# Shaping a minibinder against a BON domain protein

The target was a BON domain-containing protein from Mycoplana dimorpha, and the starting design was a 93-residue helical minibinder.

Target sequence: MNADMSPDRGVDHLGLVESVRCALAMSPDIELAGIEVEAQGNDIVLRGTCRSALGAATARRIAEEIAGPEHVHTVIIIARDDDR

Starting design: SELERRLNEKAREARKLIEEAAKINPELARRFREHLERIKRGEASVESMVEFMREVYHKTRGDDELFRLFLRIGRLLFEMIFIKPAILREAAQ

Co-folded model of the target and the binder:
């Protein structure tokens, strides 16, 4: 059993997550609004669905600029329900 | 406290980046300084910061260097917004 030293150790994670959420929400591409941002340790996980590979790449690029490329993981599904 | 140390470190880094931004867009840099001070006083909210950052991102569209810089500053300010209340909670205990 290891010491649980701080219930507030996650406050940096909250700010990091909110920063990424804010940046994704400002995109003119509405499909980025369907991407959820989660903290995983010192890393960010982008999870959800996009209608295009370009949208997913944009979301990843924004998150990487904020968190660093080695700290971003994506589980994004490209879902095209029509011919677009 | 550890939280105060982390807050001060983030504030110092944010001020440094804001100074770099001032070389490119002094008006937005000034507004960032105002928000930084509001955060340090515990007078900031997530909602007000989101509104400001949306405006900033919109205004810097097409200037990749400035956009990247403001993404970094924004991260620091959002982190501080959550750290400051934790400091106040710690002091109350």

The binder's third helix laid Val46, Val50, Met53 and Tyr57 along the target's Glu18, Cys22, Ala23 and Met26. Its fourth helix ran over the target's Val11 to Cys22 stretch and reached Glu65 and Ile66, while Arg6 in its first helix formed a salt bridge with target Asp12.

All structures and binding effects here came from computation, not measurement. Every candidate was made by mutating the current lead, the best binder design up to that point, and was compared with it.

## 1. Leu71→His

The predicted verdict on Leu71→His was a large setback. The fourth-helix leucine had rested against target Glu65 and Ile66, and with histidine no reliable binding arrangement emerged. A polar ring probably suited the greasy isoleucine poorly.

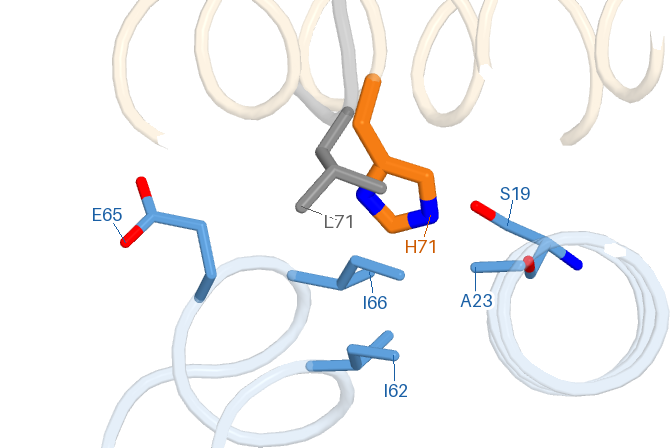
Leu71→His overlaid on the earlier pose near target Ile62, Glu65 and Ile66, with the old side chain gray, the new one orange and target residues blue. In every panel, a dashed line is a polar contact in that particular model; some don't hold up in repeat predictions, and the text doesn't count them.

## 2. Tyr57→Lys

Tyr57→Lys read as a loss in predicted affinity. The third-helix tyrosine had covered target Cys22, Ala23 and Met26, whereas the lysine variant could not be placed with confidence. This nonpolar patch presumably offered little to offset burying a charge.

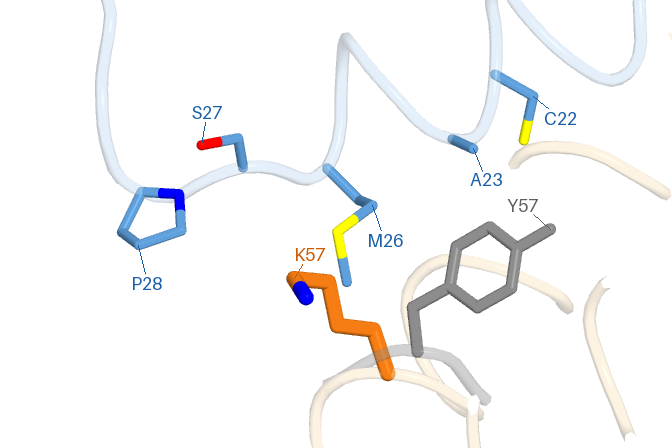
Tyr57→Lys overlaid on the earlier pose near target Cys22, Ala23 and Met26.

## 3. Met53→Phe

With Met53→Phe, predicted engagement with the target intensified. The third-helix methionine had touched only target Cys22, but phenylalanine reached Met26 too, and binder Tyr57 picked up target Ser27. Aromatic rings sit well against sulfur-containing side chains, which may explain the gain. This candidate became the lead.

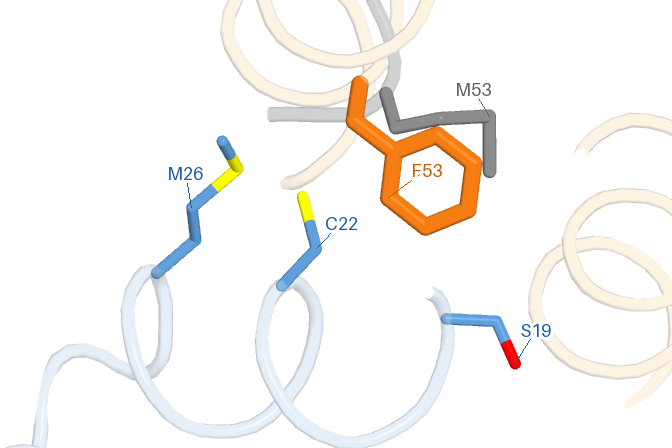
Met53→Phe with target Ser19, Cys22 and Met26.

## 4. Arg54→Tyr and Tyr57→Leu

Relative to the current lead, Arg54→Tyr with Tyr57→Leu made a far poorer predicted binder. On the third helix, Arg54 had leaned on target Met26, while Tyr57 had touched Ala23, Met26 and Ser27 and hydrogen-bonded to the Ala23 backbone. Leucine could not supply that bond, but the variant's placement was uncertain and neither mutation could be blamed alone.

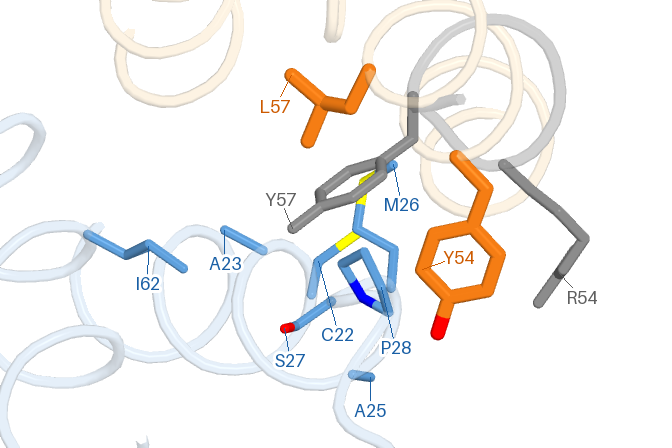
Arg54→Tyr and Tyr57→Leu near target Ala23, Met26 and Ser27.

## 5. Val50→Tyr

Val50→Tyr was predicted to improve binding by a wide margin. From the third helix, valine had reached only target Cys22. Tyrosine spanned Glu18, Cys22 and Met26 and hydrogen-bonded to Glu18, apparently suiting a site with a nonpolar floor and an acidic edge. It joined Phe53 in the lead.

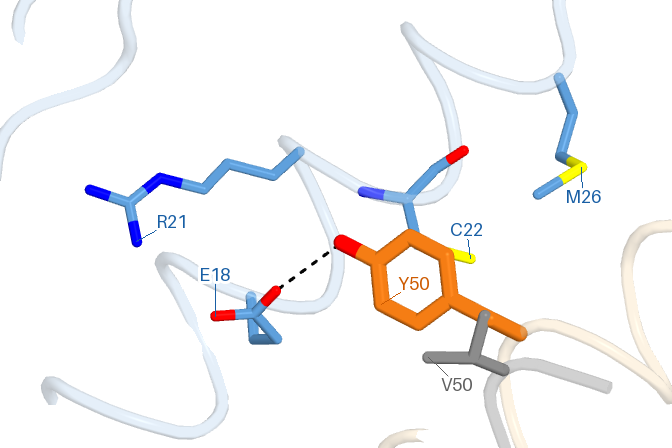
Val50→Tyr with target Glu18, Arg21, Cys22 and Met26.

## 6. Tyr57→Leu

The binder bearing Tyr57→Leu was predicted to hold the target less tightly than the current lead. Tyrosine had contacted target Met26 and Ser27, and leucine kept only Met26. The reduced coverage may have been the cost.

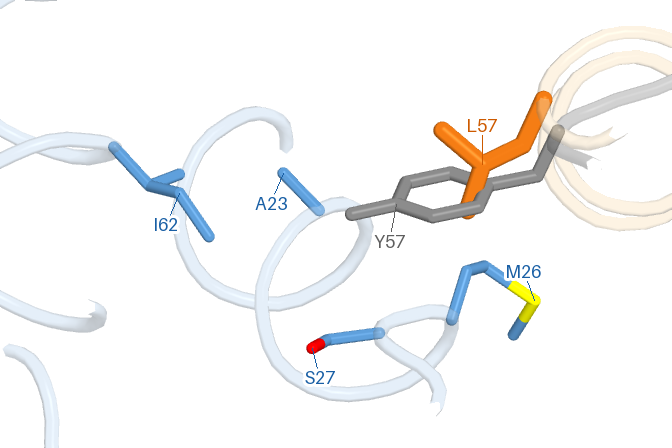
Tyr57→Leu near target Ala23, Met26 and Ser27.

## 7. Phe67→Tyr

In summary, Phe67→Tyr was a major predicted setback. The fourth-helix phenylalanine had only grazed target Ile62, yet adding a hydroxyl left no dependable model of the complex. So light a contact did not explain so large an effect.

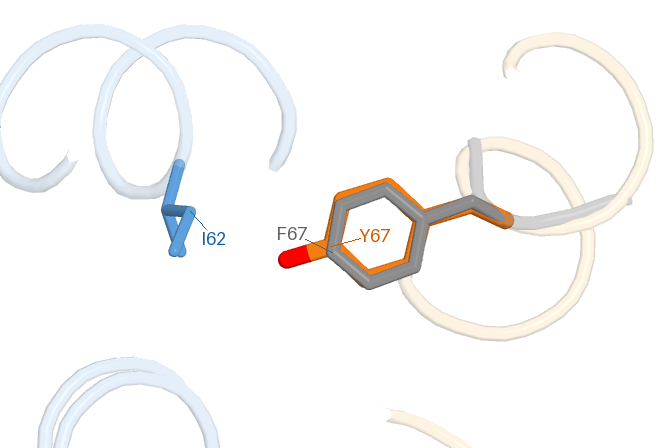
Phe67→Tyr overlaid on the earlier pose beside target Ile62.

## 8. Tyr57→Leu and Phe67→Tyr

Combining Tyr57→Leu with Phe67→Tyr meant a steep loss in computed affinity. Leu57 merely brushed target Ala23 and Met26, giving up tyrosine's hold on Met26 and Ser27, and Tyr67 lost the faint contact with Ile62. A like-charge pairing of binder Glu79 with target Asp12 also vanished, but any relief was evidently insufficient.

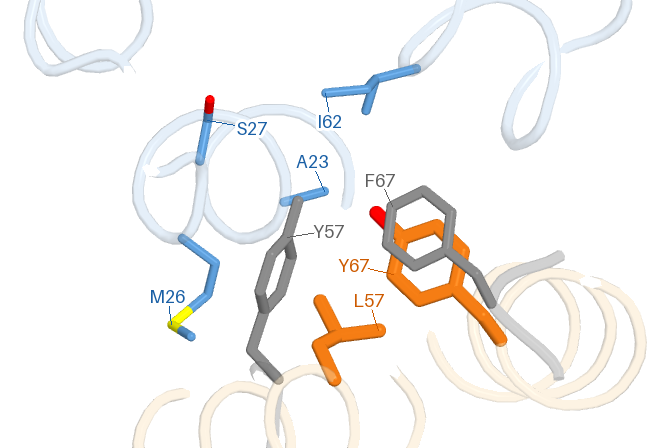
Tyr57→Leu and Phe67→Tyr near target Ala23, Met26, Ser27 and Ile62.

## 9. Ala22→Gly and Phe67→Tyr

With Ala22→Gly and Phe67→Tyr, predicted engagement remained about steady, and the lead was unchanged. Binder position 22, in the first helix, had no lasting target contact in either form. Tyr67 grazed target Ile62 as phenylalanine had, and binder Leu3 gained a contact with target Asp8. Why glycine seemed to offset the cost of Tyr67 was unclear from the contacts.

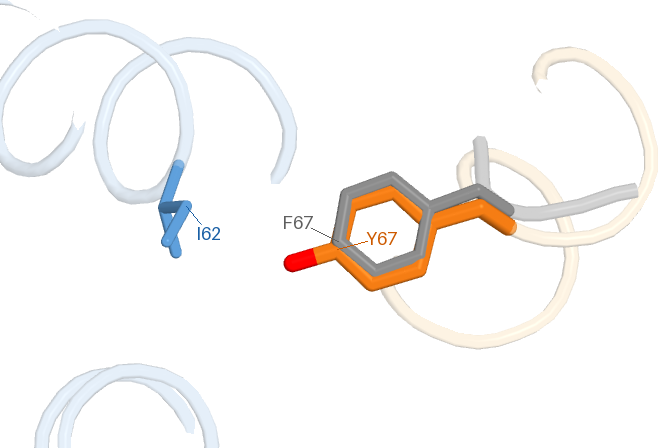
Phe67→Tyr beside target Ile62.

## 10. Leu71→Phe

Against the current lead, Leu71→Phe gave a much poorer binder in the model. Phenylalanine kept leucine's contacts with target Ile62, Glu65 and Ile66 and added Ala23, so touching more residues was no guarantee of gain. Together with the histidine result, this suggested a space that fitted leucine better than a rigid ring.

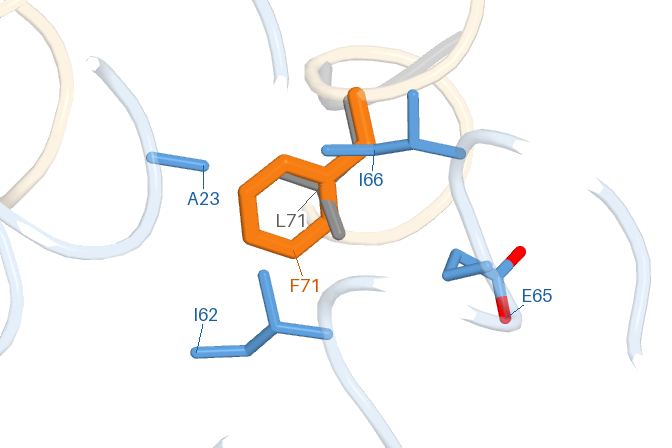
Leu71→Phe with target Ala23, Ile62, Glu65 and Ile66.

## 11. Phe78→Lys

Phe78→Lys was predicted to impair binding severely. The fourth-helix ring had lain across target Gly15, Glu18, Ser19 and Cys22, and with lysine the binder's position became uncertain. Glycine leaves a shallow hollow on a helix, which a flat ring likely covered better than a flexible, charged chain, even with Glu18 nearby.

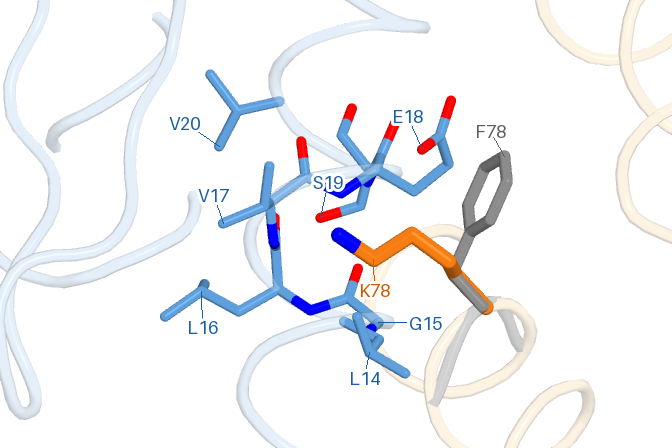
Phe78→Lys overlaid on the earlier pose near target Gly15, Glu18 and Ser19.

## 12. Val56→Leu and Tyr57→Leu

The binder carrying Val56→Leu and Tyr57→Leu was expected to grip the target more tightly than the current lead. Position 56, in the third helix, made no lasting target contact before or after, and Leu57 again kept target Met26 but lost Ser27. The pairing of binder Glu79 with target Asp12 disappeared, as it had in candidate 8.

Since Tyr57→Leu alone had fared worse on the same lead, Leu56 made the difference in this pairing, perhaps through packing within the binder. Both mutations were carried forward.

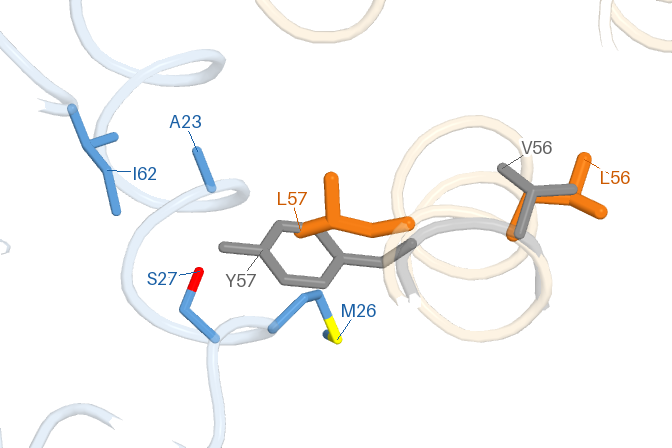
Val56→Leu and Tyr57→Leu near target Ala23, Met26 and Ser27.

## 13. Gly74→Thr

Gly74→Thr amounted to a neutral change in predicted binding. Both residues only skimmed target Ser19 from the fourth helix, and binder Phe67 lost its contact with target Ile62. Threonine seemed to fit without adding anything useful, and it was not kept.

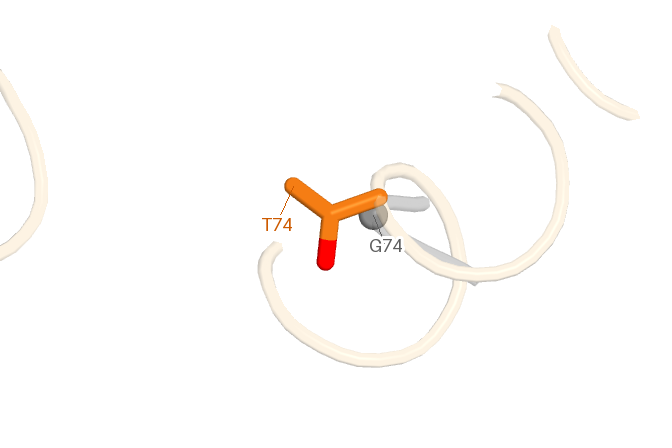
Gly74→Thr, with no target residue close enough to be drawn.

## 14. Phe67→Ala

The reading of Phe67→Ala was a heavy loss in modelled affinity. In this lead the ring lay against target Arg61 and Ile62, and cutting it back to a methyl group left no trustworthy arrangement. Its bulk may have supported both this edge of the interface and the binder's own fold.

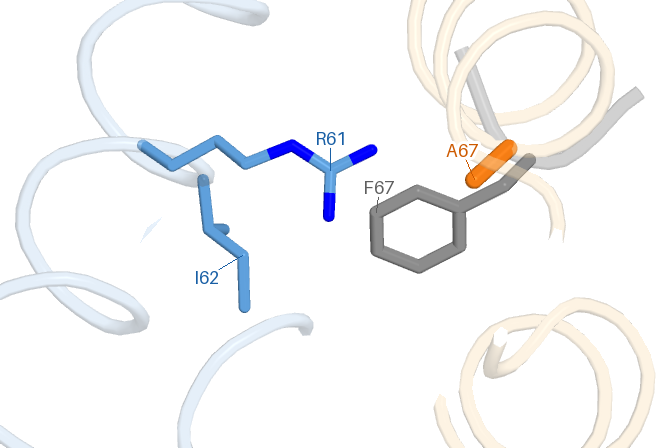
Phe67→Ala overlaid on the earlier pose near target Arg61 and Ile62.

## 15. Leu3→Val and Tyr50→Ala

With Leu3→Val and Tyr50→Ala, modelled engagement faded sharply. Position 3, in the first helix, had no persistent target contact either way. Ala50 lost the hydrogen bond and packing with target Glu18 and scarcely reached Cys22 and Met26. Binder Phe53 also lost target Met26, and Phe67 lost Ile62. The missing tyrosine was the likelier cause, though the pair did not isolate it.

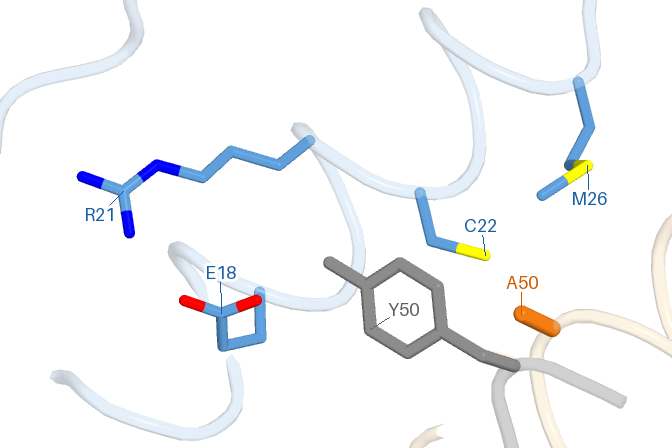
Tyr50→Ala with target Glu18, Arg21, Cys22 and Met26.

## 16. Phe82→Ile

Compared with the current lead, Phe82→Ile produced a far weaker predicted binder. The fourth-helix phenylalanine had covered target Leu14, Gly15 and Glu18, while the isoleucine variant had no well-defined placement. Being hydrophobic was apparently not enough, as a shorter, branched side chain could not reproduce the ring's flat face.

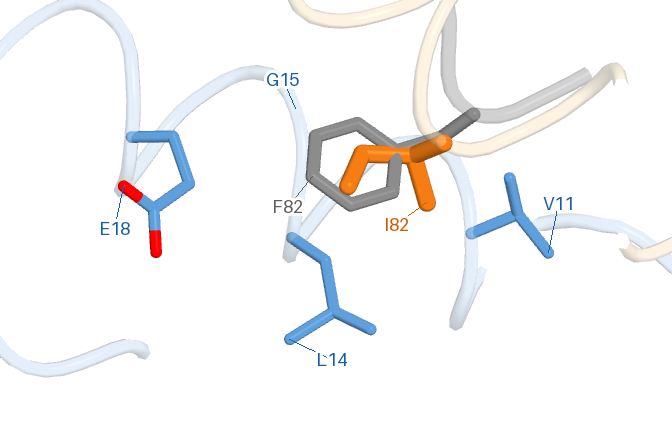
Phe82→Ile near target Val11, Leu14, Gly15 and Glu18.

## 17. Arg15→Glu and Thr60→Val

Together, Arg15→Glu and Thr60→Val were expected to impair binding. Neither binder position, in the first and third helices respectively, held a target contact before or after. Binder Glu2 came close to the like-charged target Asp8. Added negative charge may have been unwelcome near this acidic surface, but the two mutations were not separated.

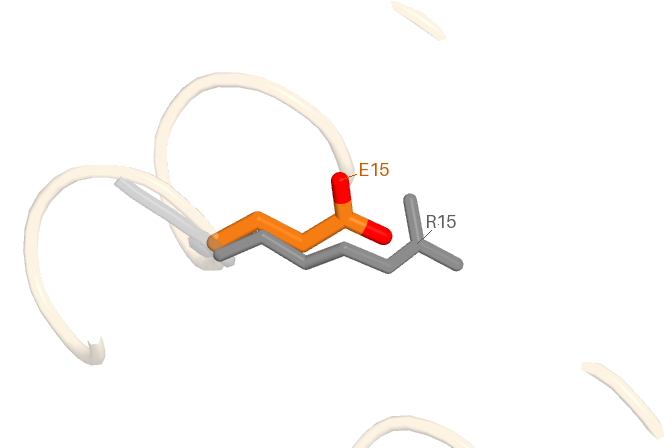
Arg15→Glu, with no target residue close enough to be drawn.

## 18. Tyr50→Asn

The binder bearing Tyr50→Asn was computed to engage far less tightly than the current lead. Asparagine lost the hydrogen bond and packing with target Glu18 and only brushed Cys22 and Met26. Like valine and alanine, it seemed to lack tyrosine's reach and broad surface.

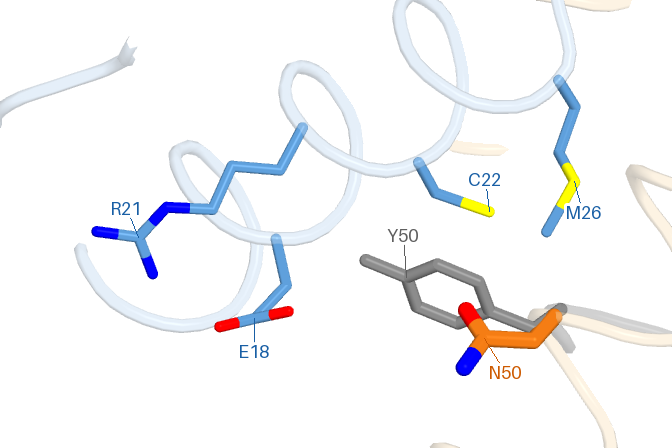
Tyr50→Asn with target Glu18, Arg21, Cys22 and Met26.

## What this target wants from a binder

The best design overall was candidate 12, carrying Val50→Tyr, Met53→Phe, Val56→Leu and Tyr57→Leu. It was predicted to bind far better than the starting design, with a confidently modelled interface.

Final design: SELERRLNEKAREARKLIEEAAKINPELARRFREHLERIKRGEASVESMYEFFRELLHKTRGDDELFRLFLRIGRLLFEMIFIKPAILREAAQ

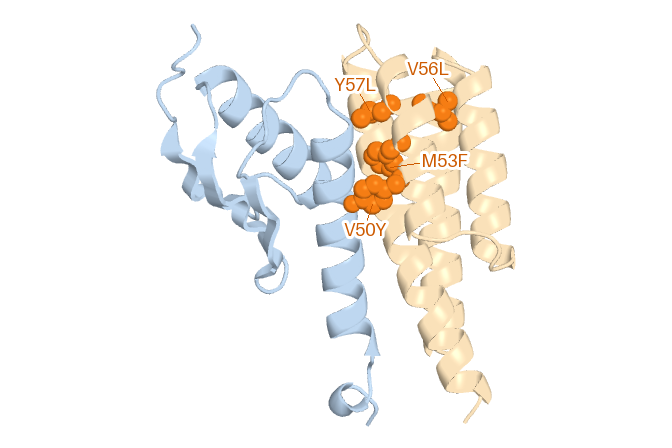
The final complex, with the target pale blue, the binder pale orange and side chains that differ from the start as orange spheres.

The predictions favored aromatic cover along the target helix running from Leu14 to Met26. Binder Tyr50 and Phe53 shared the target's Cys22 and Met26 patch, with the tyrosine also hydrogen-bonding to Glu18, while Phe78 and Phe82 lay over target Gly15. Binder position 57 did well with tyrosine, or with leucine when Leu56 accompanied it.

Around target Ile62, the models preferred phenylalanine at binder position 67 and leucine at 71. Salt bridges from binder Arg6 to target Asp12 and from binder Asp64 to target Arg61 flanked the interface, and binder Arg75 hydrogen-bonded to the backbone of target Ile66, though none of these was tested by mutation.

The predictions argued against lysine at binder positions 57 and 78, rings at 71, and smaller side chains at 50, 67 and 82. Tyrosine at 67 was tolerated only alongside binder Gly22. That result, like the one with Leu56, suggested judging mutations in combination, including those that never touch the target.